The target is a DUF2767 family protein from Rouxiella, possibly a single domain of it. Its binding site consists mostly of helical surface, with some loop residues, and mixes hydrophobic and charged side chains.

Target sequence: MKNSKKEILHSDACRLIGEAALSFAMKGIEADKKSIANFFGKELSEDLSTDSYRKELLTYTIGLLQEPDEKF

Starting minibinder, 81 residues: SKKIKDRLLLAELTRYSERVMEIIEKSSSDSAEELKREVSEIEEEEKKEFEKLEEEGVSLSEFLDLVFEFFKKIFKVLKRL

Backbone model:
């Protein structure tokens, strides 16, 4: 596993989350982890392109937003 | 928890505050100076919360909670434009 690629994915994911959250705020839509993850999930399911990086980025970003709470 | 991850997220908060300031300035709102001051206060609050967690380490979940608290407060400011 290459650390520089994971760092790039993480940086791009944070940028993606912030851009979506800002866009929601400007539209008067309340932003939270669930609503933003759902937004990205729709883009991922509708993406017909062959852009594997974009798909990988969206998948990674959704994973960050849906990090499960530990059950104990 | 990696220091690199924490620093990247903090830098993004600073960038987004700057973008919000530009939006408020372009609006030409009579309240623009008051709203910009509120955004600056929100940014300072979020950075202080991050600094308080610095010594203990910050989980990604905790950091994302801070980020979304930031945008919830920004949402309330932008509704007043």
């Amino acid at each position: 596993m290459k650390n520089s690629k994971k760092e790039i994915l993480h940086s791009d994911a944070c940028r993606l989350i912030g851009e979506a959250a800002l866009s929601f705020a400007m539209k008067g839509i309340e932003a939270d982890k669930k609503s933003i993850a759902n937004f990205f999930g729709k883009e991922l399911s509708e993406d017909l392109s062959t852009d594997s990086y974009r798909k990988e980025l969206l998948t990674y970003t959704i994973g960050l937003l849906q990090e499960p709470d530990e059950k104990f | 928890s990696k220091k690199i991850k924490d620093r990247l997220l903090l830098a993004e908060l600073t960038r987004y505050s700057e973008r919000v300031m530009e939006i408020i300035e372009k609006s030409s709102s009579d309240s623009a100076e008051e709203l910009k001051r509120e955004v600056s206060e929100i940014e300072e609050e979020e950075k202080k919360e991050f600094e308080k967690l610095e010594e203990e380490g910050v989980s990604l979940s905790e950091f994302l909670d801070l980020v979304f608290e930031f945008f919830k407060k920004i949402f309330k400011v932008l509704k007043r434009l």

All structures and binding effects described here were predicted by computation, and none was measured experimentally. The binder faced the target with helices 1 and 3. Each mutant was made from the baseline, meaning the best design up to that point. Residues belong to the binder unless identified as the target's.

## Mutant 1: Ile4Lys and Phe68His

Together, Ile4Lys and Phe68His were predicted to diminish binding. Ile4, in helix 1, had no stable target contact, whereas Phe68, in helix 3, nestled among target Ile17, Ala31, Asp32, Lys33, Ile36 and Leu65. The smaller, more polar histidine was the likelier cause, but the mutant could not be placed reliably on the target. Neither mutation was kept.

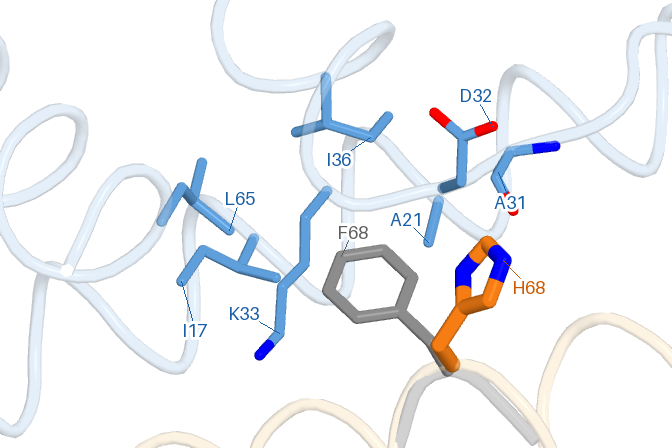
Phe68His overlaid on the earlier pose, with the old side chain gray, the new one orange and target residues, including Ile17, Ile36 and Leu65, blue. Throughout, dashed lines are the polar contacts of just the one model drawn; the text goes by what most predictions agree on, which may be fewer bonds.

## Mutant 2: Phe68Tyr

The predicted effect of Phe68Tyr was negative, and the baseline stood. Tyrosine adds only a hydroxyl, which may have been hard to accommodate in this largely hydrophobic pocket. The binding pose was too uncertain to confirm that.

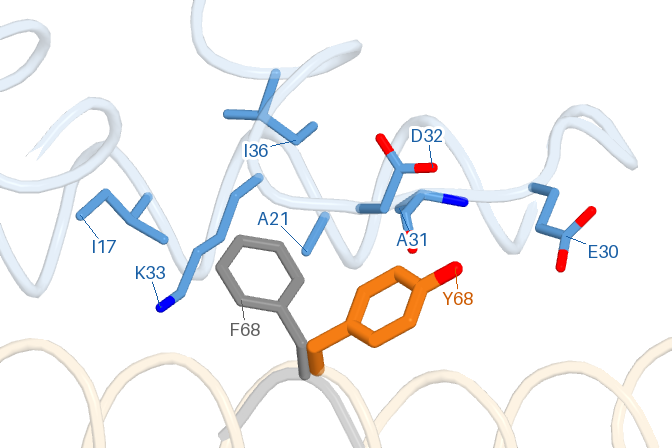
Phe68Tyr overlaid on the earlier pose, near target Ile17, Ala31 and Ile36.

## Mutant 3: Glu56Ala and Val67Phe

Glu56Ala with Val67Phe gave a predicted gain, and both entered the baseline. Position 56, in helix 2, made no lasting target contact before or after. In helix 3, Phe67 reached target Ile17 and Gly18, which valine had not. Covering the surface left open by a glycine plausibly helped, although the mutations were not separated. Elsewhere, Tyr16 gained a hydrogen bond to target Glu19.

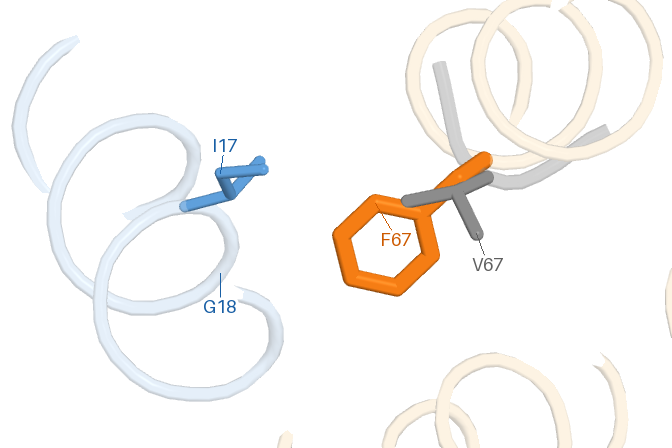
Val67Phe beside target Ile17 and Gly18.

## Mutant 4: Phe67Tyr and Phe71Tyr

With Phe67Tyr and Phe71Tyr, the modelled interface deteriorated, so both helix 3 phenylalanines stayed. Position 67 traded target Ile17 and Gly18 for Ala21. Position 71 left target Leu22 and formed hydrogen bonds to the backbone of target Ala21 and Ala25. These bonds apparently did not repay the disturbed packing, though neither mutation could be blamed alone.

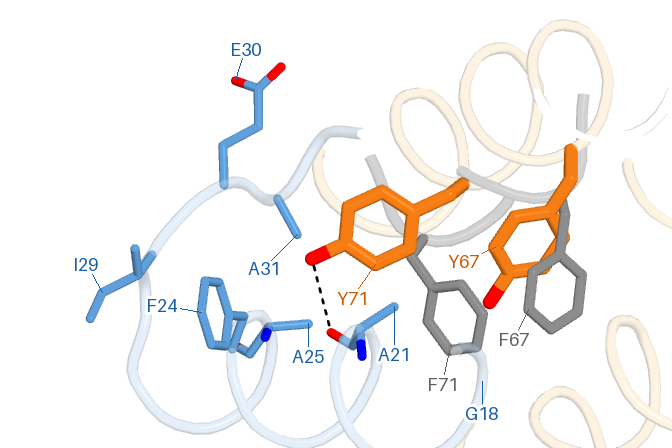
Phe67Tyr and Phe71Tyr near target Gly18, Ala21, Ala25 and Ala31.

## Mutant 5: Lys5His

Lys5His left predicted binding essentially unchanged and was not adopted. Both side chains rested against target His10 from helix 1, suggesting that this contact did not specifically require lysine.

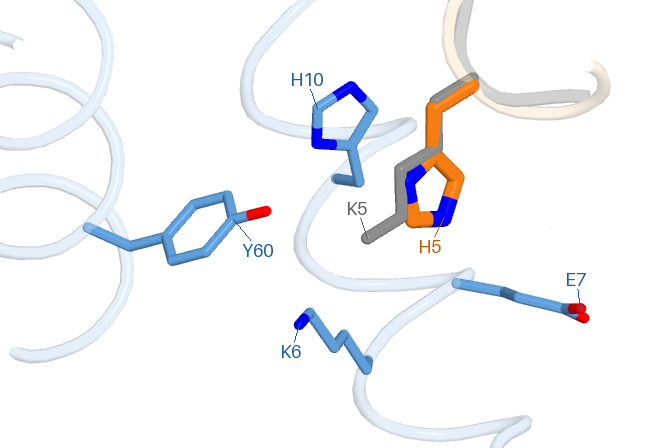
Lys5His with target Lys6, Glu7, His10 and Tyr60.

## Mutant 6: Arg19Phe

Arg19Phe produced a large predicted loss and was discarded. Phenylalanine preserved this helix 1 position's packing against target Leu22, but not its salt bridge to target Glu19. The Glu12 salt bridge to target Arg15 and a Tyr16 hydrogen bond to target Glu19 also disappeared, so the cost may have reflected wider disruption of polar contacts.

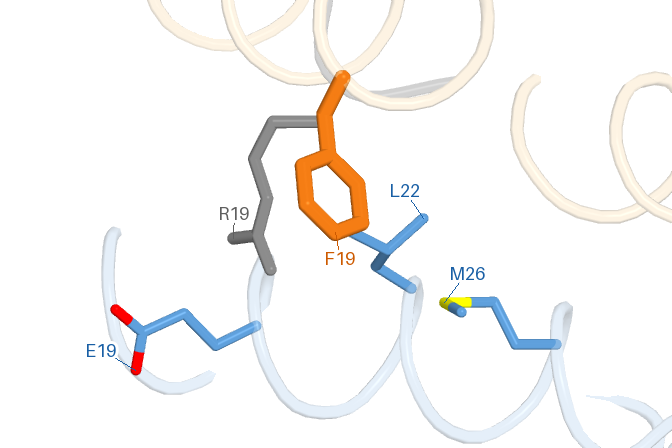
Arg19Phe with target Glu19, Leu22 and Met26.

## Mutant 7: Arg15Asn and Val20Glu

The helix 1 pair Arg15Asn and Val20Glu was predicted to diminish binding and was dropped. Asparagine removed a positive charge from beside target Arg15, but also gave up packing against it. Position 20 only grazed target Leu22 in either form. Lost packing or a carboxylate near leucine could have outweighed any relief of repulsion.

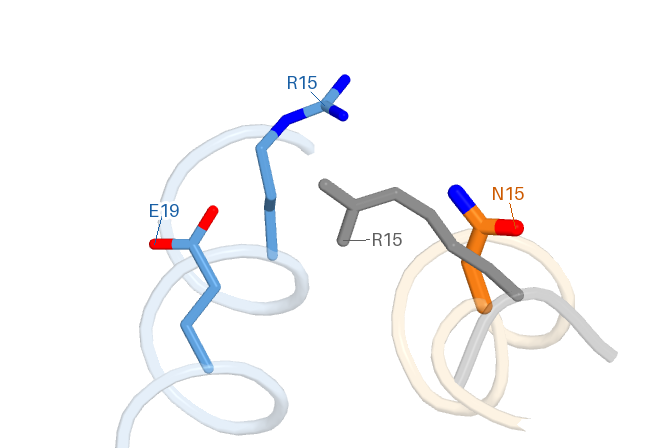
Binder Arg15Asn opposite target Arg15 and Glu19.

## Mutant 8: Tyr16Gly

The modelled interface improved with Tyr16Gly, which joined the baseline. From helix 1, tyrosine had packed against target Gly18, Glu19 and Leu22 and hydrogen-bonded to target Arg15 and Glu19. Glycine kept none of this, and Arg19 lost its salt bridge too. Glu12 gained packing against target Cys14, and Leu78 against target Ala25. Removing bulk may have let the helices settle, but the contacts did not readily explain the gain.

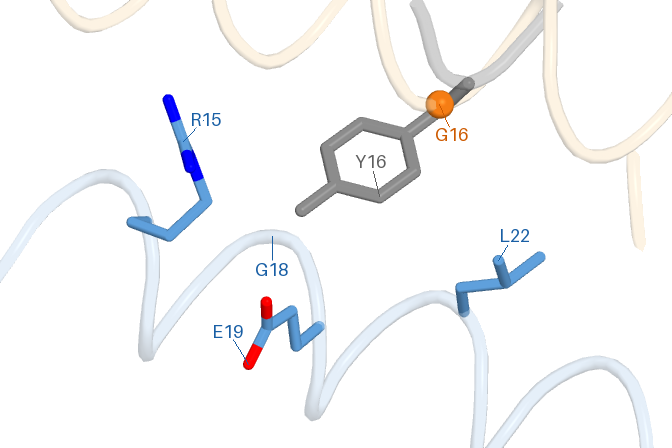
Tyr16Gly facing target Arg15, Gly18, Glu19 and Leu22.

## Mutant 9: Arg19Lys

The predicted effect of Arg19Lys was neutral, and arginine stayed. In this baseline Arg19 simply lay against target Leu22, a contact that lysine, also long and positively charged, reproduced.

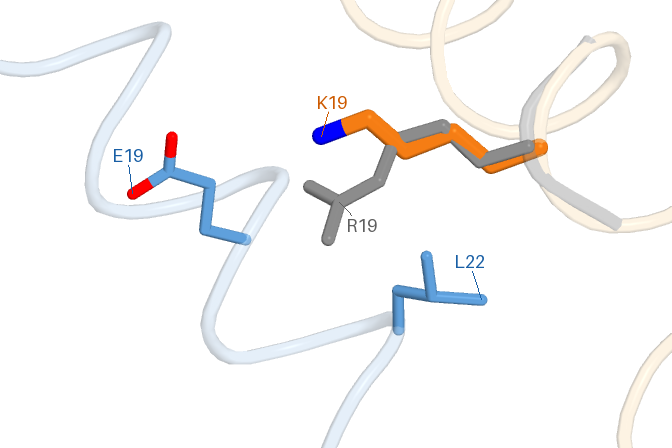
Arg19Lys near target Glu19 and Leu22.

## Mutant 10: Glu12Val

Glu12Val was predicted to diminish binding sharply and was not kept. Valine still touched target Cys14 from helix 1, but lost both the packing and the salt bridge with target Arg15. A short, uncharged side chain was apparently a poor partner for that arginine.

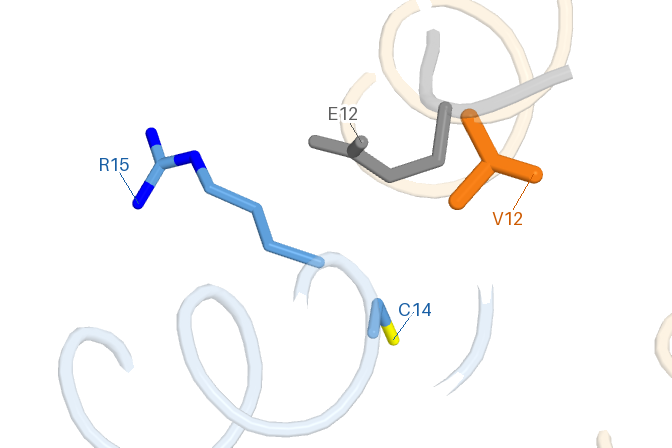
Glu12Val beside target Cys14 and Arg15.

## Mutant 11: Phe75Gly

Phe75Gly was predicted to boost binding and was carried forward. The helix 3 ring had lain against target Ala25 and Gly28, whereas glycine only brushed target Ala25. No new contact appeared to account for the gain.

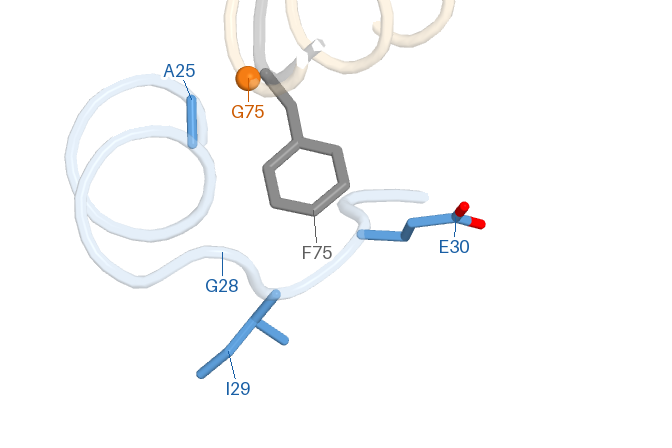
Phe75Gly near target Ala25, Gly28, Ile29 and Glu30.

## Mutant 12: Thr14Ala and Arg19Lys

Combining Thr14Ala with Arg19Lys made no appreciable difference to the modelled interface, and the baseline stood. Position 14, in helix 1, had no persistent target contact as either residue, and lysine again took over the packing against target Leu22.

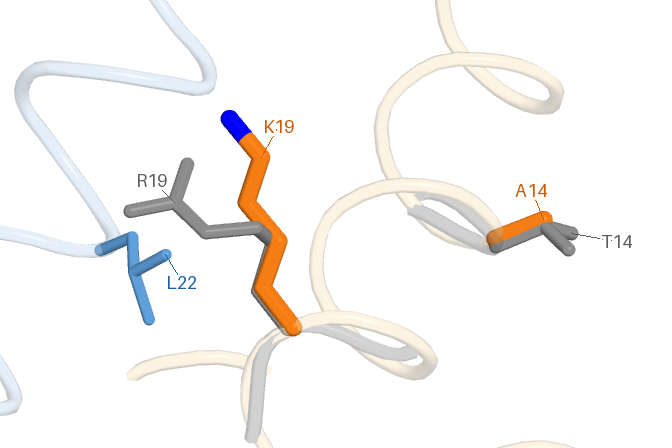
Thr14Ala and Arg19Lys, shown with target Leu22.

## Mutant 13: Glu12Asp

Glu12Asp brought a predicted loss, so glutamate remained. Aspartate retained the charge but, one methylene shorter, made only glancing contact with target Cys14 and Arg15 and formed no salt bridge. Taken with the larger loss for valine, this suggested that both reach and charge mattered.

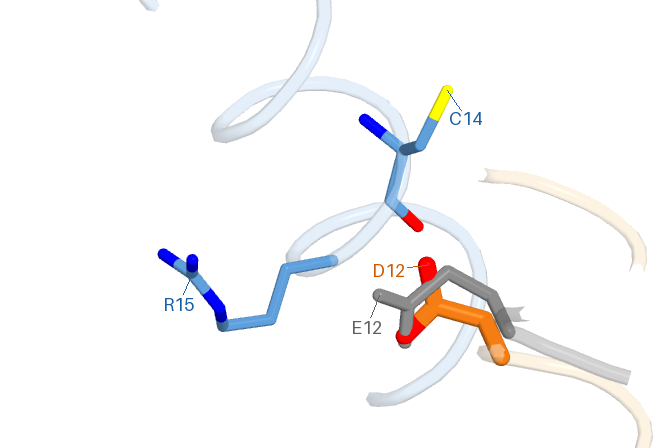
Glu12Asp beside target Cys14 and Arg15.

## Mutant 14: Glu55Lys

Predicted binding held steady with Glu55Lys, which was not retained. Neither residue engaged the target from this helix 2 position, which probably explained why a charge reversal was tolerated.

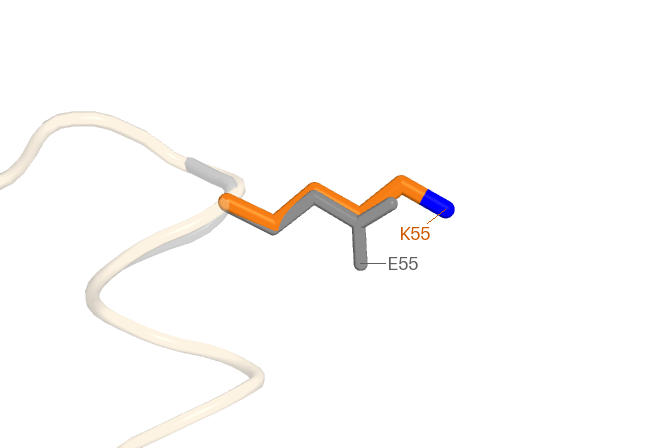
Glu55Lys, with no target residue close enough to draw.

## Mutant 15: Glu46Leu

Glu46Leu gave neither a predicted gain nor a loss and was set aside. This helix 2 position also lay away from the target. A hydrogen bond appeared between Ser59 and target Asp69, without evident benefit.

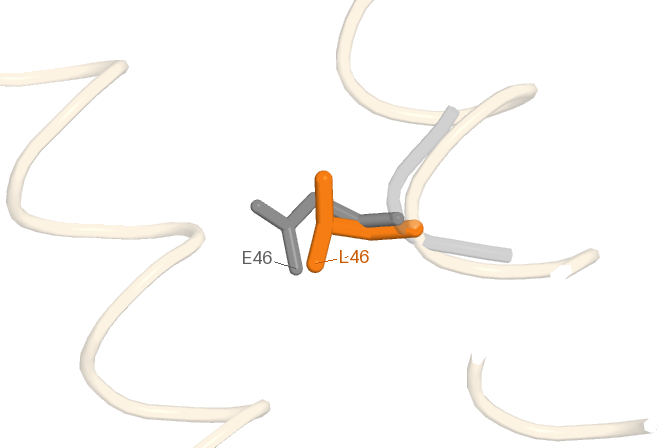
Glu46Leu, with no target residue near enough to show.

## Mutant 16: Leu9Arg

With Leu9Arg, the modelled interface deteriorated greatly, and leucine stayed. Arginine preserved the helix 1 contact with target Cys14 and added packing and a hydrogen bond to target His10. However, Lys5 lost contact with target His10, binder Arg15 with target Arg15, and Leu64 with target Leu65. A long, charged side chain may have unsettled the surrounding fit.

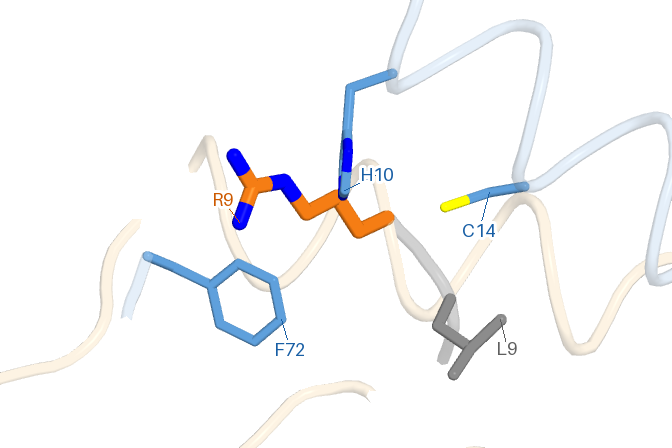
Leu9Arg with target His10, Cys14 and Phe72.

## Mutant 17: Phe68Gln

The predicted effect of Phe68Gln was strongly negative, leaving the baseline as it was. Glutamine touched only target Glu30 and Ala31, abandoning the hydrophobic contacts with target Ile17, Ala21, Ile36 and Leu65. The binder shifted, and Asp65 lost its salt bridge to target Lys33. This pointed to the phenyl ring as an anchor for helix 3.

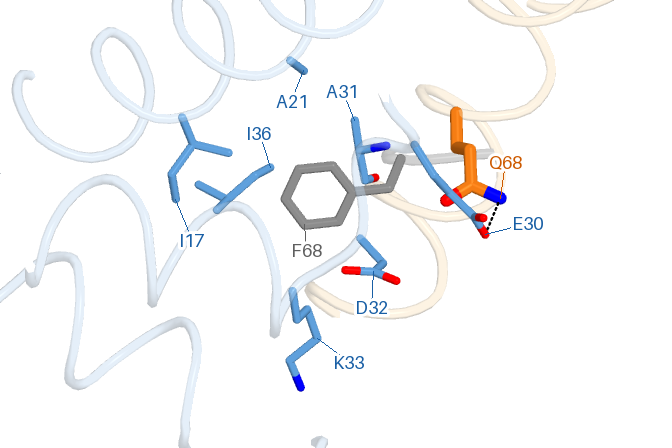
Phe68Gln among target Ile17, Glu30, Ala31 and Ile36.

## Mutant 18: Ser61Met and Phe68Leu

Ser61Met plus Phe68Leu led to a predicted loss, and neither was adopted. In helix 3, methionine replaced the serine's hydrogen bond to target Lys33 with packing against target Lys33 and Glu67. Leu68 held on to target Asp32, Lys33 and Ile36 but missed target Ile17, Ala21, Ala31 and Leu65. Leucine seemed too small for the pocket, though the lost hydrogen bond may also have contributed.

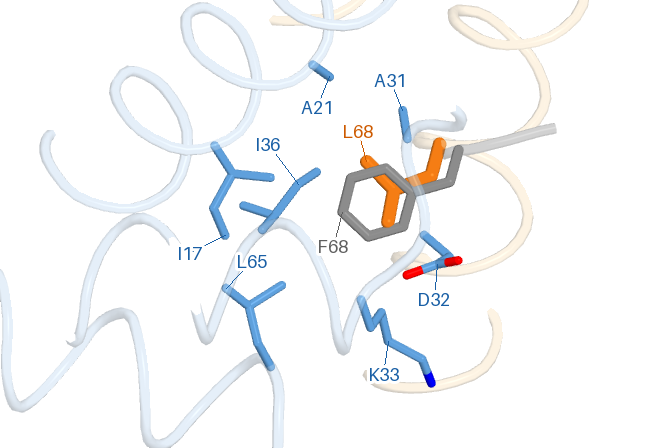
Phe68Leu among target Ile17, Asp32, Lys33 and Ile36.

## Mutant 19: Ser61Val and Phe67Trp

Ser61Val and Phe67Trp were together predicted to diminish binding severely, and were discarded. Valine touched target Glu67 but lost the hydrogen bond to target Lys33. Tryptophan still covered target Ile17 and Gly18 and added target Ala21, while binder Leu60 and Leu64 parted from target Leu64 and Leu65, respectively. Crowding by the larger ring, the missing hydrogen bond or both could have been responsible.

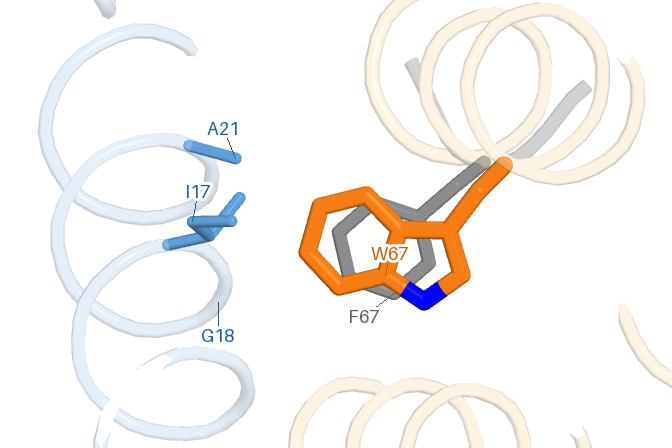
Phe67Trp beside target Ile17, Gly18 and Ala21.

## Final design

The best design was mutant 11, carrying Tyr16Gly, Glu56Ala, Val67Phe and Phe75Gly. It showed a large predicted gain over the start, and its interface was modelled with confidence.

Final sequence: SKKIKDRLLLAELTRGSERVMEIIEKSSSDSAEELKREVSEIEEEEKKEFEKLEEAGVSLSEFLDLFFEFFKKIGKVLKRL

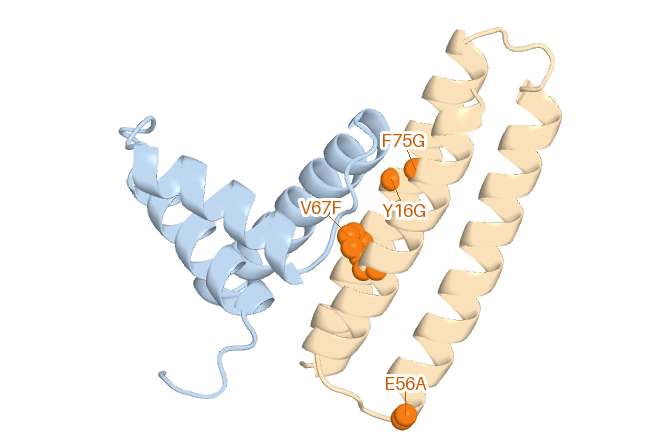
The final complex, with the target pale blue, the binder pale orange and side chains that differ from the start as orange spheres.

## What the predictions favored

On helix 3, the predictions favored phenylalanine at 68, in the pocket around target Ile17, Ile36 and Leu65. Every mutant that replaced it fared worse. Phenylalanines at 67 and 71, and Ser61 beside target Lys33, were also preferred, though that evidence came from paired mutations. Asp65 formed a salt bridge to the same lysine but was never varied.

On helix 1, they favored leucine at 9 against target Cys14 and glutamate at 12, long enough to pair with target Arg15. Position 19 accepted arginine or lysine beside target Leu22. Glycine outperformed the original aromatic residue at 16, as it did at 75 on helix 3, so more contact did not always mean better predicted binding. Mutations confined to residues away from the interface changed little.

The modelled results argued against polar or smaller side chains at 68, shorter ones at 12, arginine at 9 and phenylalanine at 19. More tentatively, they disfavored tyrosine at 67 and 71, and tryptophan at 67.